# A minibinder for a Lactonifactor glyoxalase-family protein

A glutamate set among prolines and aliphatic side chains marks one loop of the target, a Glyoxalase/Bleomycin resistance protein/Dioxygenase superfamily protein from Lactonifactor. The binder is a 63-residue design with two helices and a short tail. All structures and binding outcomes here are predictions, with no measurements behind them.

Target sequence: MTRELKGGHIGLMTNDMEGTLKWYTETLGFRKTGEFVAPDGAAICFIRNGEITYELIQPPVELPQEACSKVDHYCFESKDIEKDFEECKEKGCRFTTDGIMEAPFWEKGIRFFKIAGASGEELEFCQIL

Starting binder: MSDEEIVEEYLRIVEELARLEEEAKRRGDKEGLERVSRLYYRVFRLYRRKYGRILAKAGFSFI

Structure prediction before any mutation:
């Protein structure tokens, strides 16, 4: 039985965080909702307008522009990450993470896992704690 | 190689690429910047494909 999915965020690589933030803020009315830094120094900024959230990621070394002009990954919001994980496993999904993972984003952290979509696209399920 | 060694090697590669990028920018070396960018993209894709589970456990959100 397929359950209703809720959007979480769209991952997007950028080589120019400041310019990207300015563009989305001024052009499409997004506002910043959070900032983080990954262990390799990548800058991460979440922006939101209405029901649309982007996770902007500026890597520590510039990527080719074609890598930044495409969606890097799509994340669904999970209300029960264990149930979502087990349903994906039961359906034979190809996981690209090792079980349910944790990261120190937001106030209490997140729990997440990733799978490959039918065309190899990166899909994520994330539960904000 | 252990999981820790894999993560450390990735970080060392990124650090060196960042240094080369900085040097190329300082010199105005557009060809050098493009080469570093393409090499990083190959490294990024290789590690995501081959070691994604290990890097995700280490806290890399983009892997």

That glutamate is the target's Glu62, in the loop from Pro59 to Pro64. Each mutant carries replacements in the binder and is compared with the parent sequence, meaning the best design so far.

## The Glu62 loop and its surroundings

The first mutant is Y40I+F60K. The binder's Tyr40, on helix 2, rests against target Pro59, Val61 and Leu63, and its tail residue Phe60 against target Pro39 and Asp40. Predicted binding is greatly reduced, and the model finds no reliable placement. Losing aromatic cover on two separate patches is a plausible cause.

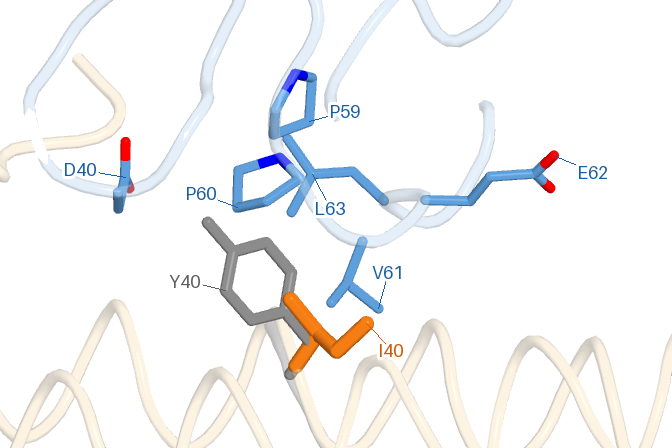
Y40I, overlaid on the parent's pose, near target Pro59, Val61 and Leu63, with the old side chain gray, the new one orange and target residues blue. Here and below, any dashes link polar atoms that lie close in one sampled model; a bond that most other predictions lack is treated as absent in the text.

E21L+K25P alters helix 1. Binder Glu21 lies against target Val61 and Glu62, hydrogen-bonding to the Glu62 backbone despite their like charges, while binder Lys25 forms a salt bridge with Glu62. The mutant comes out far behind in the prediction, with an uncertain pose. Neither new side chain can make those polar contacts, and proline may also distort the helix.

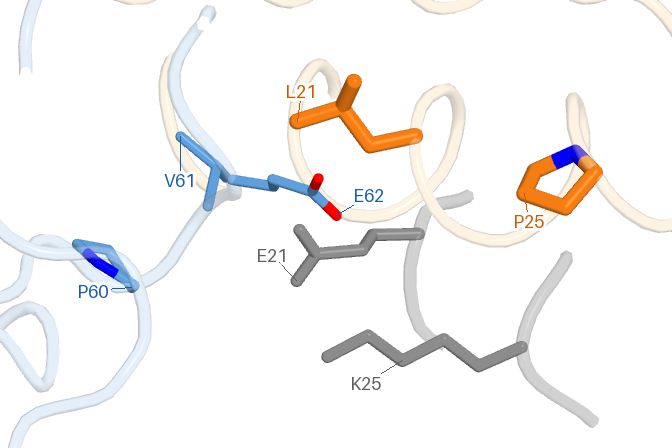
E21L+K25P beside target Pro60, Val61 and Glu62.

E21K+R53F reverses the binder's charge next to target Glu62 and replaces Arg53, which leans on target Thr97 and Asp98. Predicted affinity is lower. No dependable pose emerges to show why, but a charge opposite to Glu62 is not enough to carry this pair.

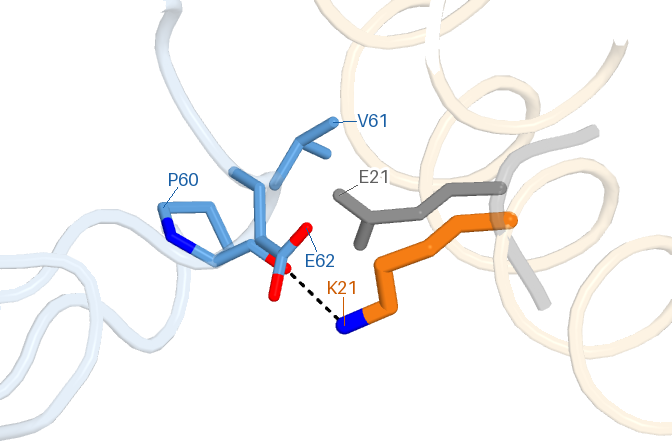
E21K near target Pro60, Val61 and Glu62.

In V14D+E21D, the binder gives up Val14, which touches target Pro60, and shortens Glu21 beside target Glu62. This is expected to be a much weaker binder, and its position is unresolved. A carboxylate is probably a poor neighbor for the proline ring, and the shorter acid keeps its unfavorable charge.

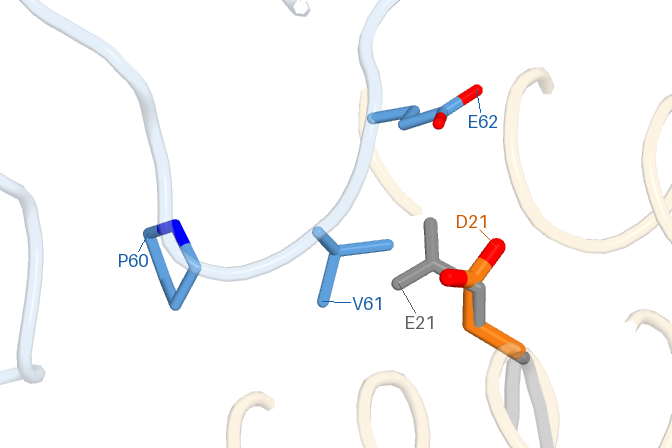
E21D, overlaid on the parent's pose, with target Pro60, Val61 and Glu62.

E21K+S37T replaces the binder's Glu21 and Ser37, both hydrogen-bonded to the backbone of target Glu62. The pair is predicted to be harmful. Lys21 bonds to the target's Pro60 backbone instead, while binder Thr37 settles against target Leu63 and Pro64, and binder Phe44 reaches Leu63. The added packing may not repay the lost bonds to Glu62.

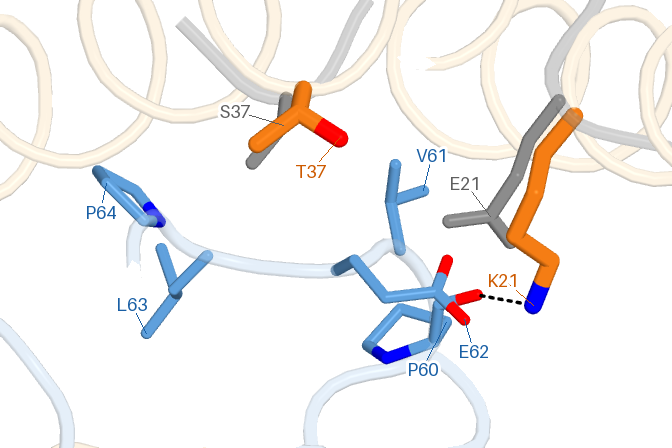
E21K+S37T along the target loop from Pro60 to Pro64.

S37A+A56V removes the hydroxyl that bonds binder Ser37 to the target's Glu62 backbone and enlarges Ala56, which only grazes target Thr97, Met101 and Phe112. Predicted binding is essentially unchanged. Ala37 sits against target Leu63 and Pro64, Val56 meets Met101 and Phe112, and binder Phe62 leaves target Ile57. Gains and losses may cancel, and the parent sequence stays.

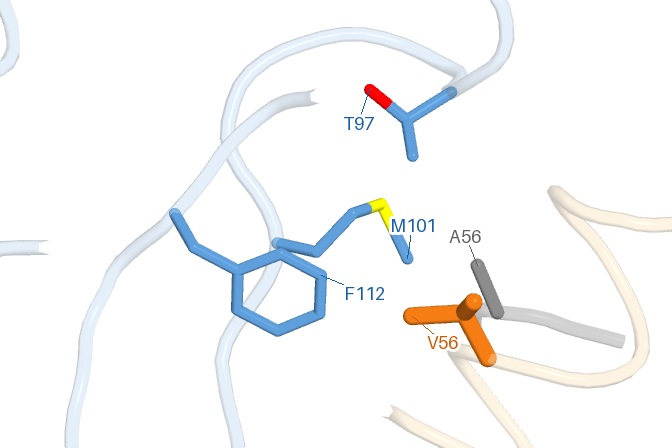
A56V near target Thr97, Met101 and Phe112.

## The Met13 patch and neighboring contacts

L17K+F44L replaces binder Leu17, at the fringe of target Val61, and Phe44, which lies on target Met13. Predicted affinity is far lower, with no convincing docking. Leucine may cover the methionine less well than a ring does, or lysine may disturb the packing between the binder's helices.

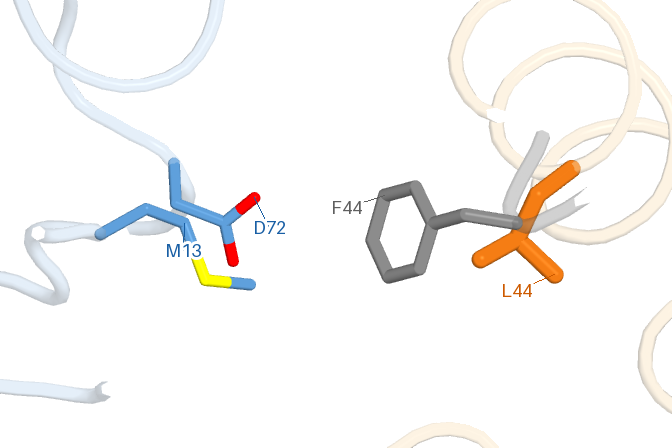
F44L with target Met13 and Asp72.

Y40E+F62I takes binder Tyr40 off target Pro59, Val61 and Leu63, and binder Phe62 off target Met13 and Ile57. The prediction puts this mutant far behind and cannot place it securely. An acid is likely ill-suited to the loop's nonpolar face, although the lost tail ring could matter as much.

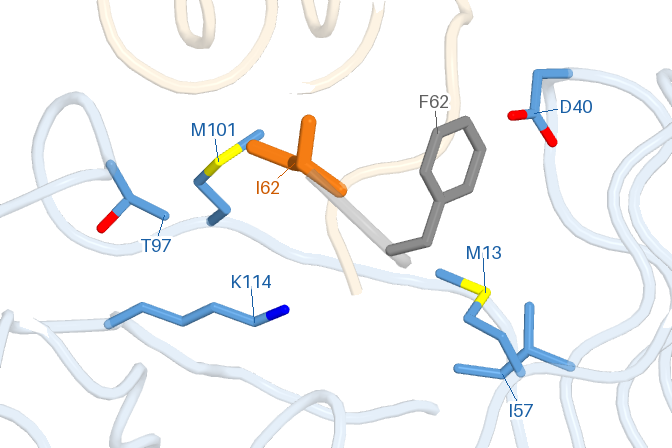
F62I with target residues including Met13, Ile57 and Met101.

E21D+K57Y shortens the binder's acid beside target Glu62 and replaces Lys57, which contacts target Met101. It is expected to be a weaker binder. Asp21 still touches target Val61 and remains near the Glu62 charge but loses the backbone hydrogen bond, and Tyr57 merely brushes target Glu102. Either lost contact could account for the decline.

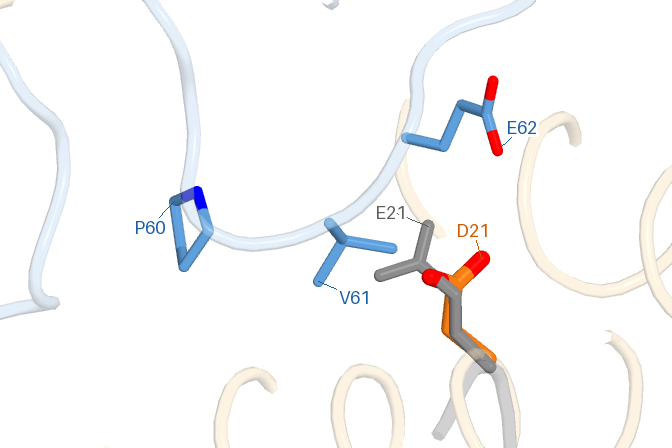
E21D beside target Pro60, Val61 and Glu62.

## Between Asp40 and Glu62

Y10L+A58S changes two peripheral binder residues: Tyr10 skims target Asp40, and Ala58 skims target Pro39. Predicted binding is reduced, and the pose is doubtful. Such faint contacts do not explain the result.

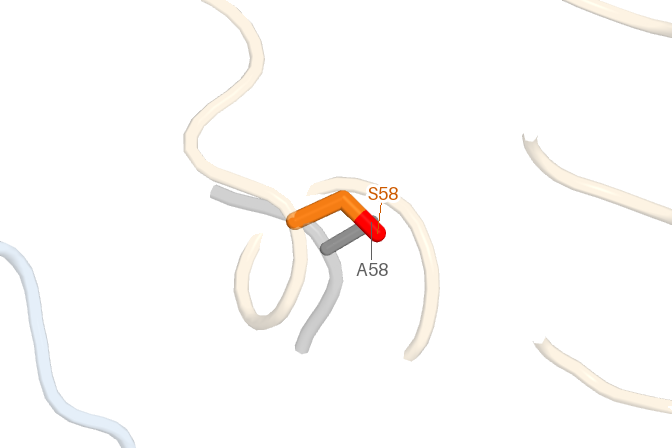
A58S, with no target residue close enough to be drawn.

A18K+E21Q lengthens binder Ala18, just within reach of target Pro60 and Val61, and turns the acid bonded to the target's Glu62 backbone into an amide. The mutant comes out far ahead in the prediction and becomes the parent sequence. Lys18 lies along target Pro60 and hydrogen-bonds to the Asp40 backbone, while Gln21 keeps the glutamate's packing and hydrogen bond. The pose shifts: binder Ser37 gains contact with target Leu63 and Pro64, and binder Arg48 trades target Asp72 for Glu122.

Glutamine plausibly removes repulsion while preserving reach and hydrogen bonding, a combination that leucine, lysine and aspartate do not offer. Its contribution cannot be separated from that of Lys18, however.

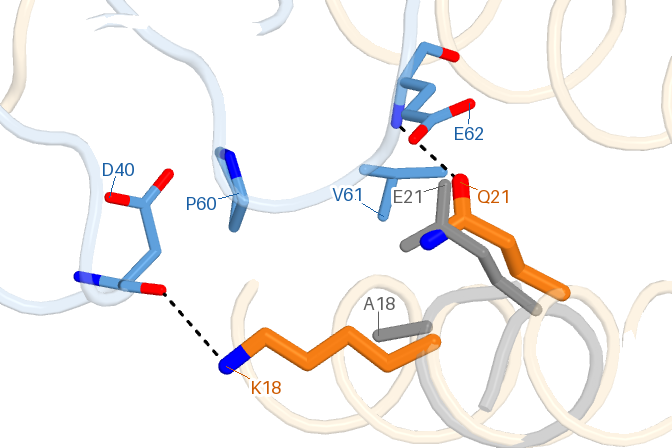
A18K+E21Q with target Asp40, Pro60, Val61 and Glu62.

L33R+L39E replaces two leucines on the binder's helix 2, neither in lasting contact with the target. Predicted binding is improved, and both replacements are carried forward. Arg33 forms a salt bridge with target Glu62, Glu39 stays clear of the target, and binder Leu11 picks up target Pro39. The new charge pair is the likeliest reason, though it is not tested alone.

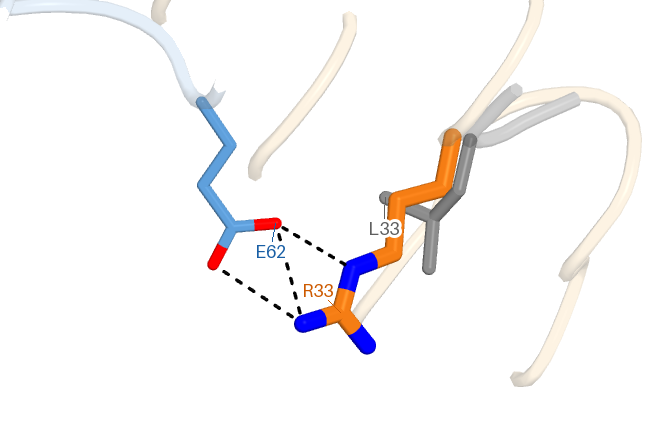
L33R beside target Glu62.

## The strands under helix 2 and the tail

V7I+K57A changes binder Val7, which has no stable target contact, and Lys57, whose backbone now hydrogen-bonds to that of target Glu102. The pair is predicted to be harmless, with no clear gain, and is not kept. Ile7 remains off the interface and Ala57 retains the bond, which suggests that the lysine side chain is dispensable here.

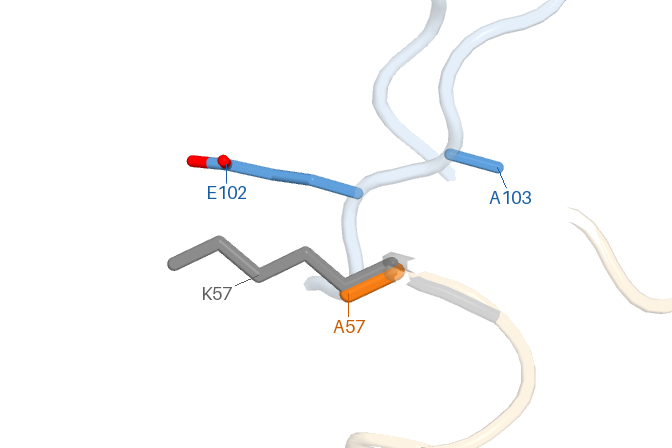
K57A next to target Glu102 and Ala103.

R53F+I63R replaces binder Arg53, which salt-bridges target Asp98 and bonds to its backbone, and the terminal Ile63, nestled among target Phe46, Glu55, Phe105, Ile110 and Phe112. Predicted affinity is lower. Phe53 moves onto target Met101, while Arg63 salt-bridges target Glu55 and Glu124 and hydrogen-bonds to His9 but no longer packs against Phe46 or Ile110. Binder Phe62 also loses its backbone bond to target Lys114. The new salt bridges may not cover the cost of burying a charge in a largely nonpolar pocket and giving up Asp98.

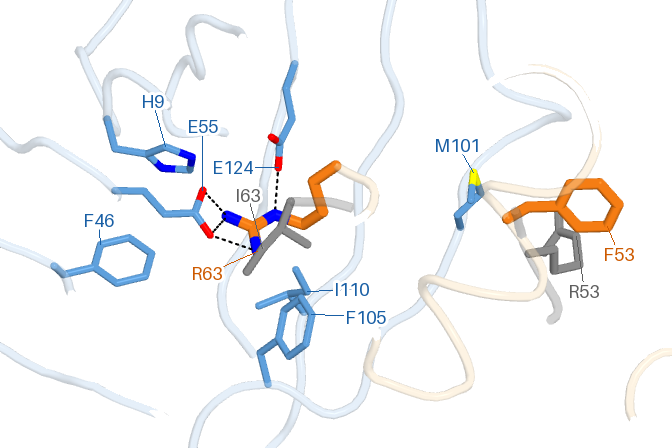
R53F+I63R with target residues including His9, Glu55, Met101, Phe105 and Glu124.

A56V+K57A enlarges binder Ala56, now seated on target Met101 and Phe112, and trims Lys57, backbone-bonded to target Glu102. This is expected to be a much weaker binder. Val56 additionally reaches target Ala103, but Ala57 loses the backbone bond, and binder Arg48 reverts from target Glu122 to Asp72. Since K57A is tolerated alongside V7I, valine may be wedging the helix away from the strand. A56V is tolerated alongside S37A in the starting design, where Ala56 has more room, so any penalty seems to depend on the pose or the accompanying replacement.

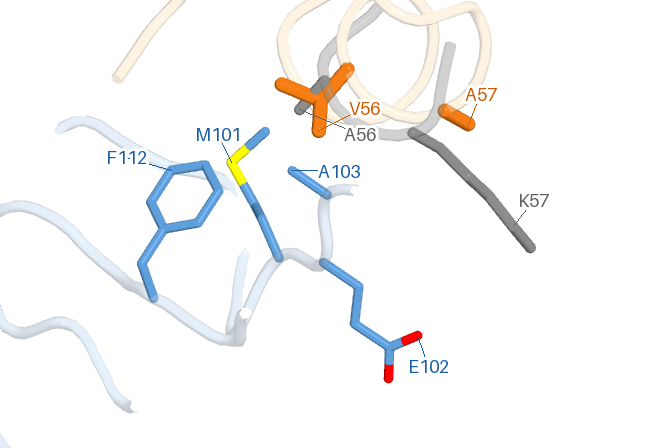
A56V+K57A against target Met101, Glu102, Ala103 and Phe112.

## Glu62 and Leu63

K25Y+Y41M replaces binder Lys25, which touches and salt-bridges target Glu62, and Tyr41, which rests on target Leu63. The pair is predicted to be helpful and is kept. Tyr25 lies against Glu62 and hydrogen-bonds to it, Met41 maintains the Leu63 contact, and binder Arg53 gains a hydrogen bond from its own backbone to target Asp98. Tyrosine may offer the glutamate both a broad surface and a donor, and flexible methionine may fit the leucine more easily, but their shares are unknown.

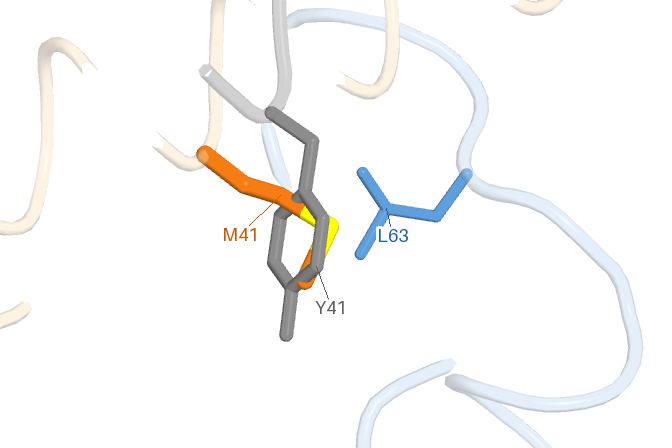
Y41M against target Leu63.

## What the target asks of a binder

The best design combines A18K+E21Q+K25Y+L33R+L39E+Y41M. Its predicted affinity is far higher than that of the starting design, and its interface is modelled with confidence.

Final binder: MSDEEIVEEYLRIVEELKRLQEEAYRRGDKEGRERVSREYMRVFRLYRRKYGRILAKAGFSFI

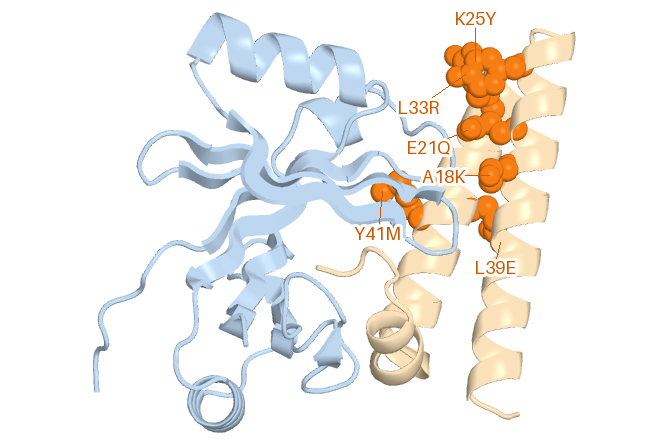
The final complex, with the target pale blue, the binder pale orange and side chains that differ from the start as orange spheres.

Around target Glu62, the predictions favor neutral hydrogen-bond donors: binder Gln21 and Ser37 for its backbone, and Tyr25 alongside. Arg33 arrives with a predicted gain, although its salt bridge is not among the final contacts. The rest of that loop suits nonpolar surfaces, supplied by binder Val14 and the Lys18 chain at Pro60, Tyr40 across Pro59 to Leu63, and Met41 at Leu63.

Along the strands, the predictions favor arginine at binder position 48 for target Glu122 and at 53 for Asp98, with a small residue at 56 so that the backbone at 57 can meet Glu102. The tail is best left hydrophobic, with Phe60 on target Pro39 and Asp40, Phe62 on Met101 and Phe112, and Ile63 in the aromatic pocket.

They weigh against acids at binder positions 14, 21 and 40, lysine at 21, proline at 25, arginine at 63, and removal of the rings at 40, 44, 60 and 62. Because every mutant pairs two replacements, these preferences are inferences from combinations.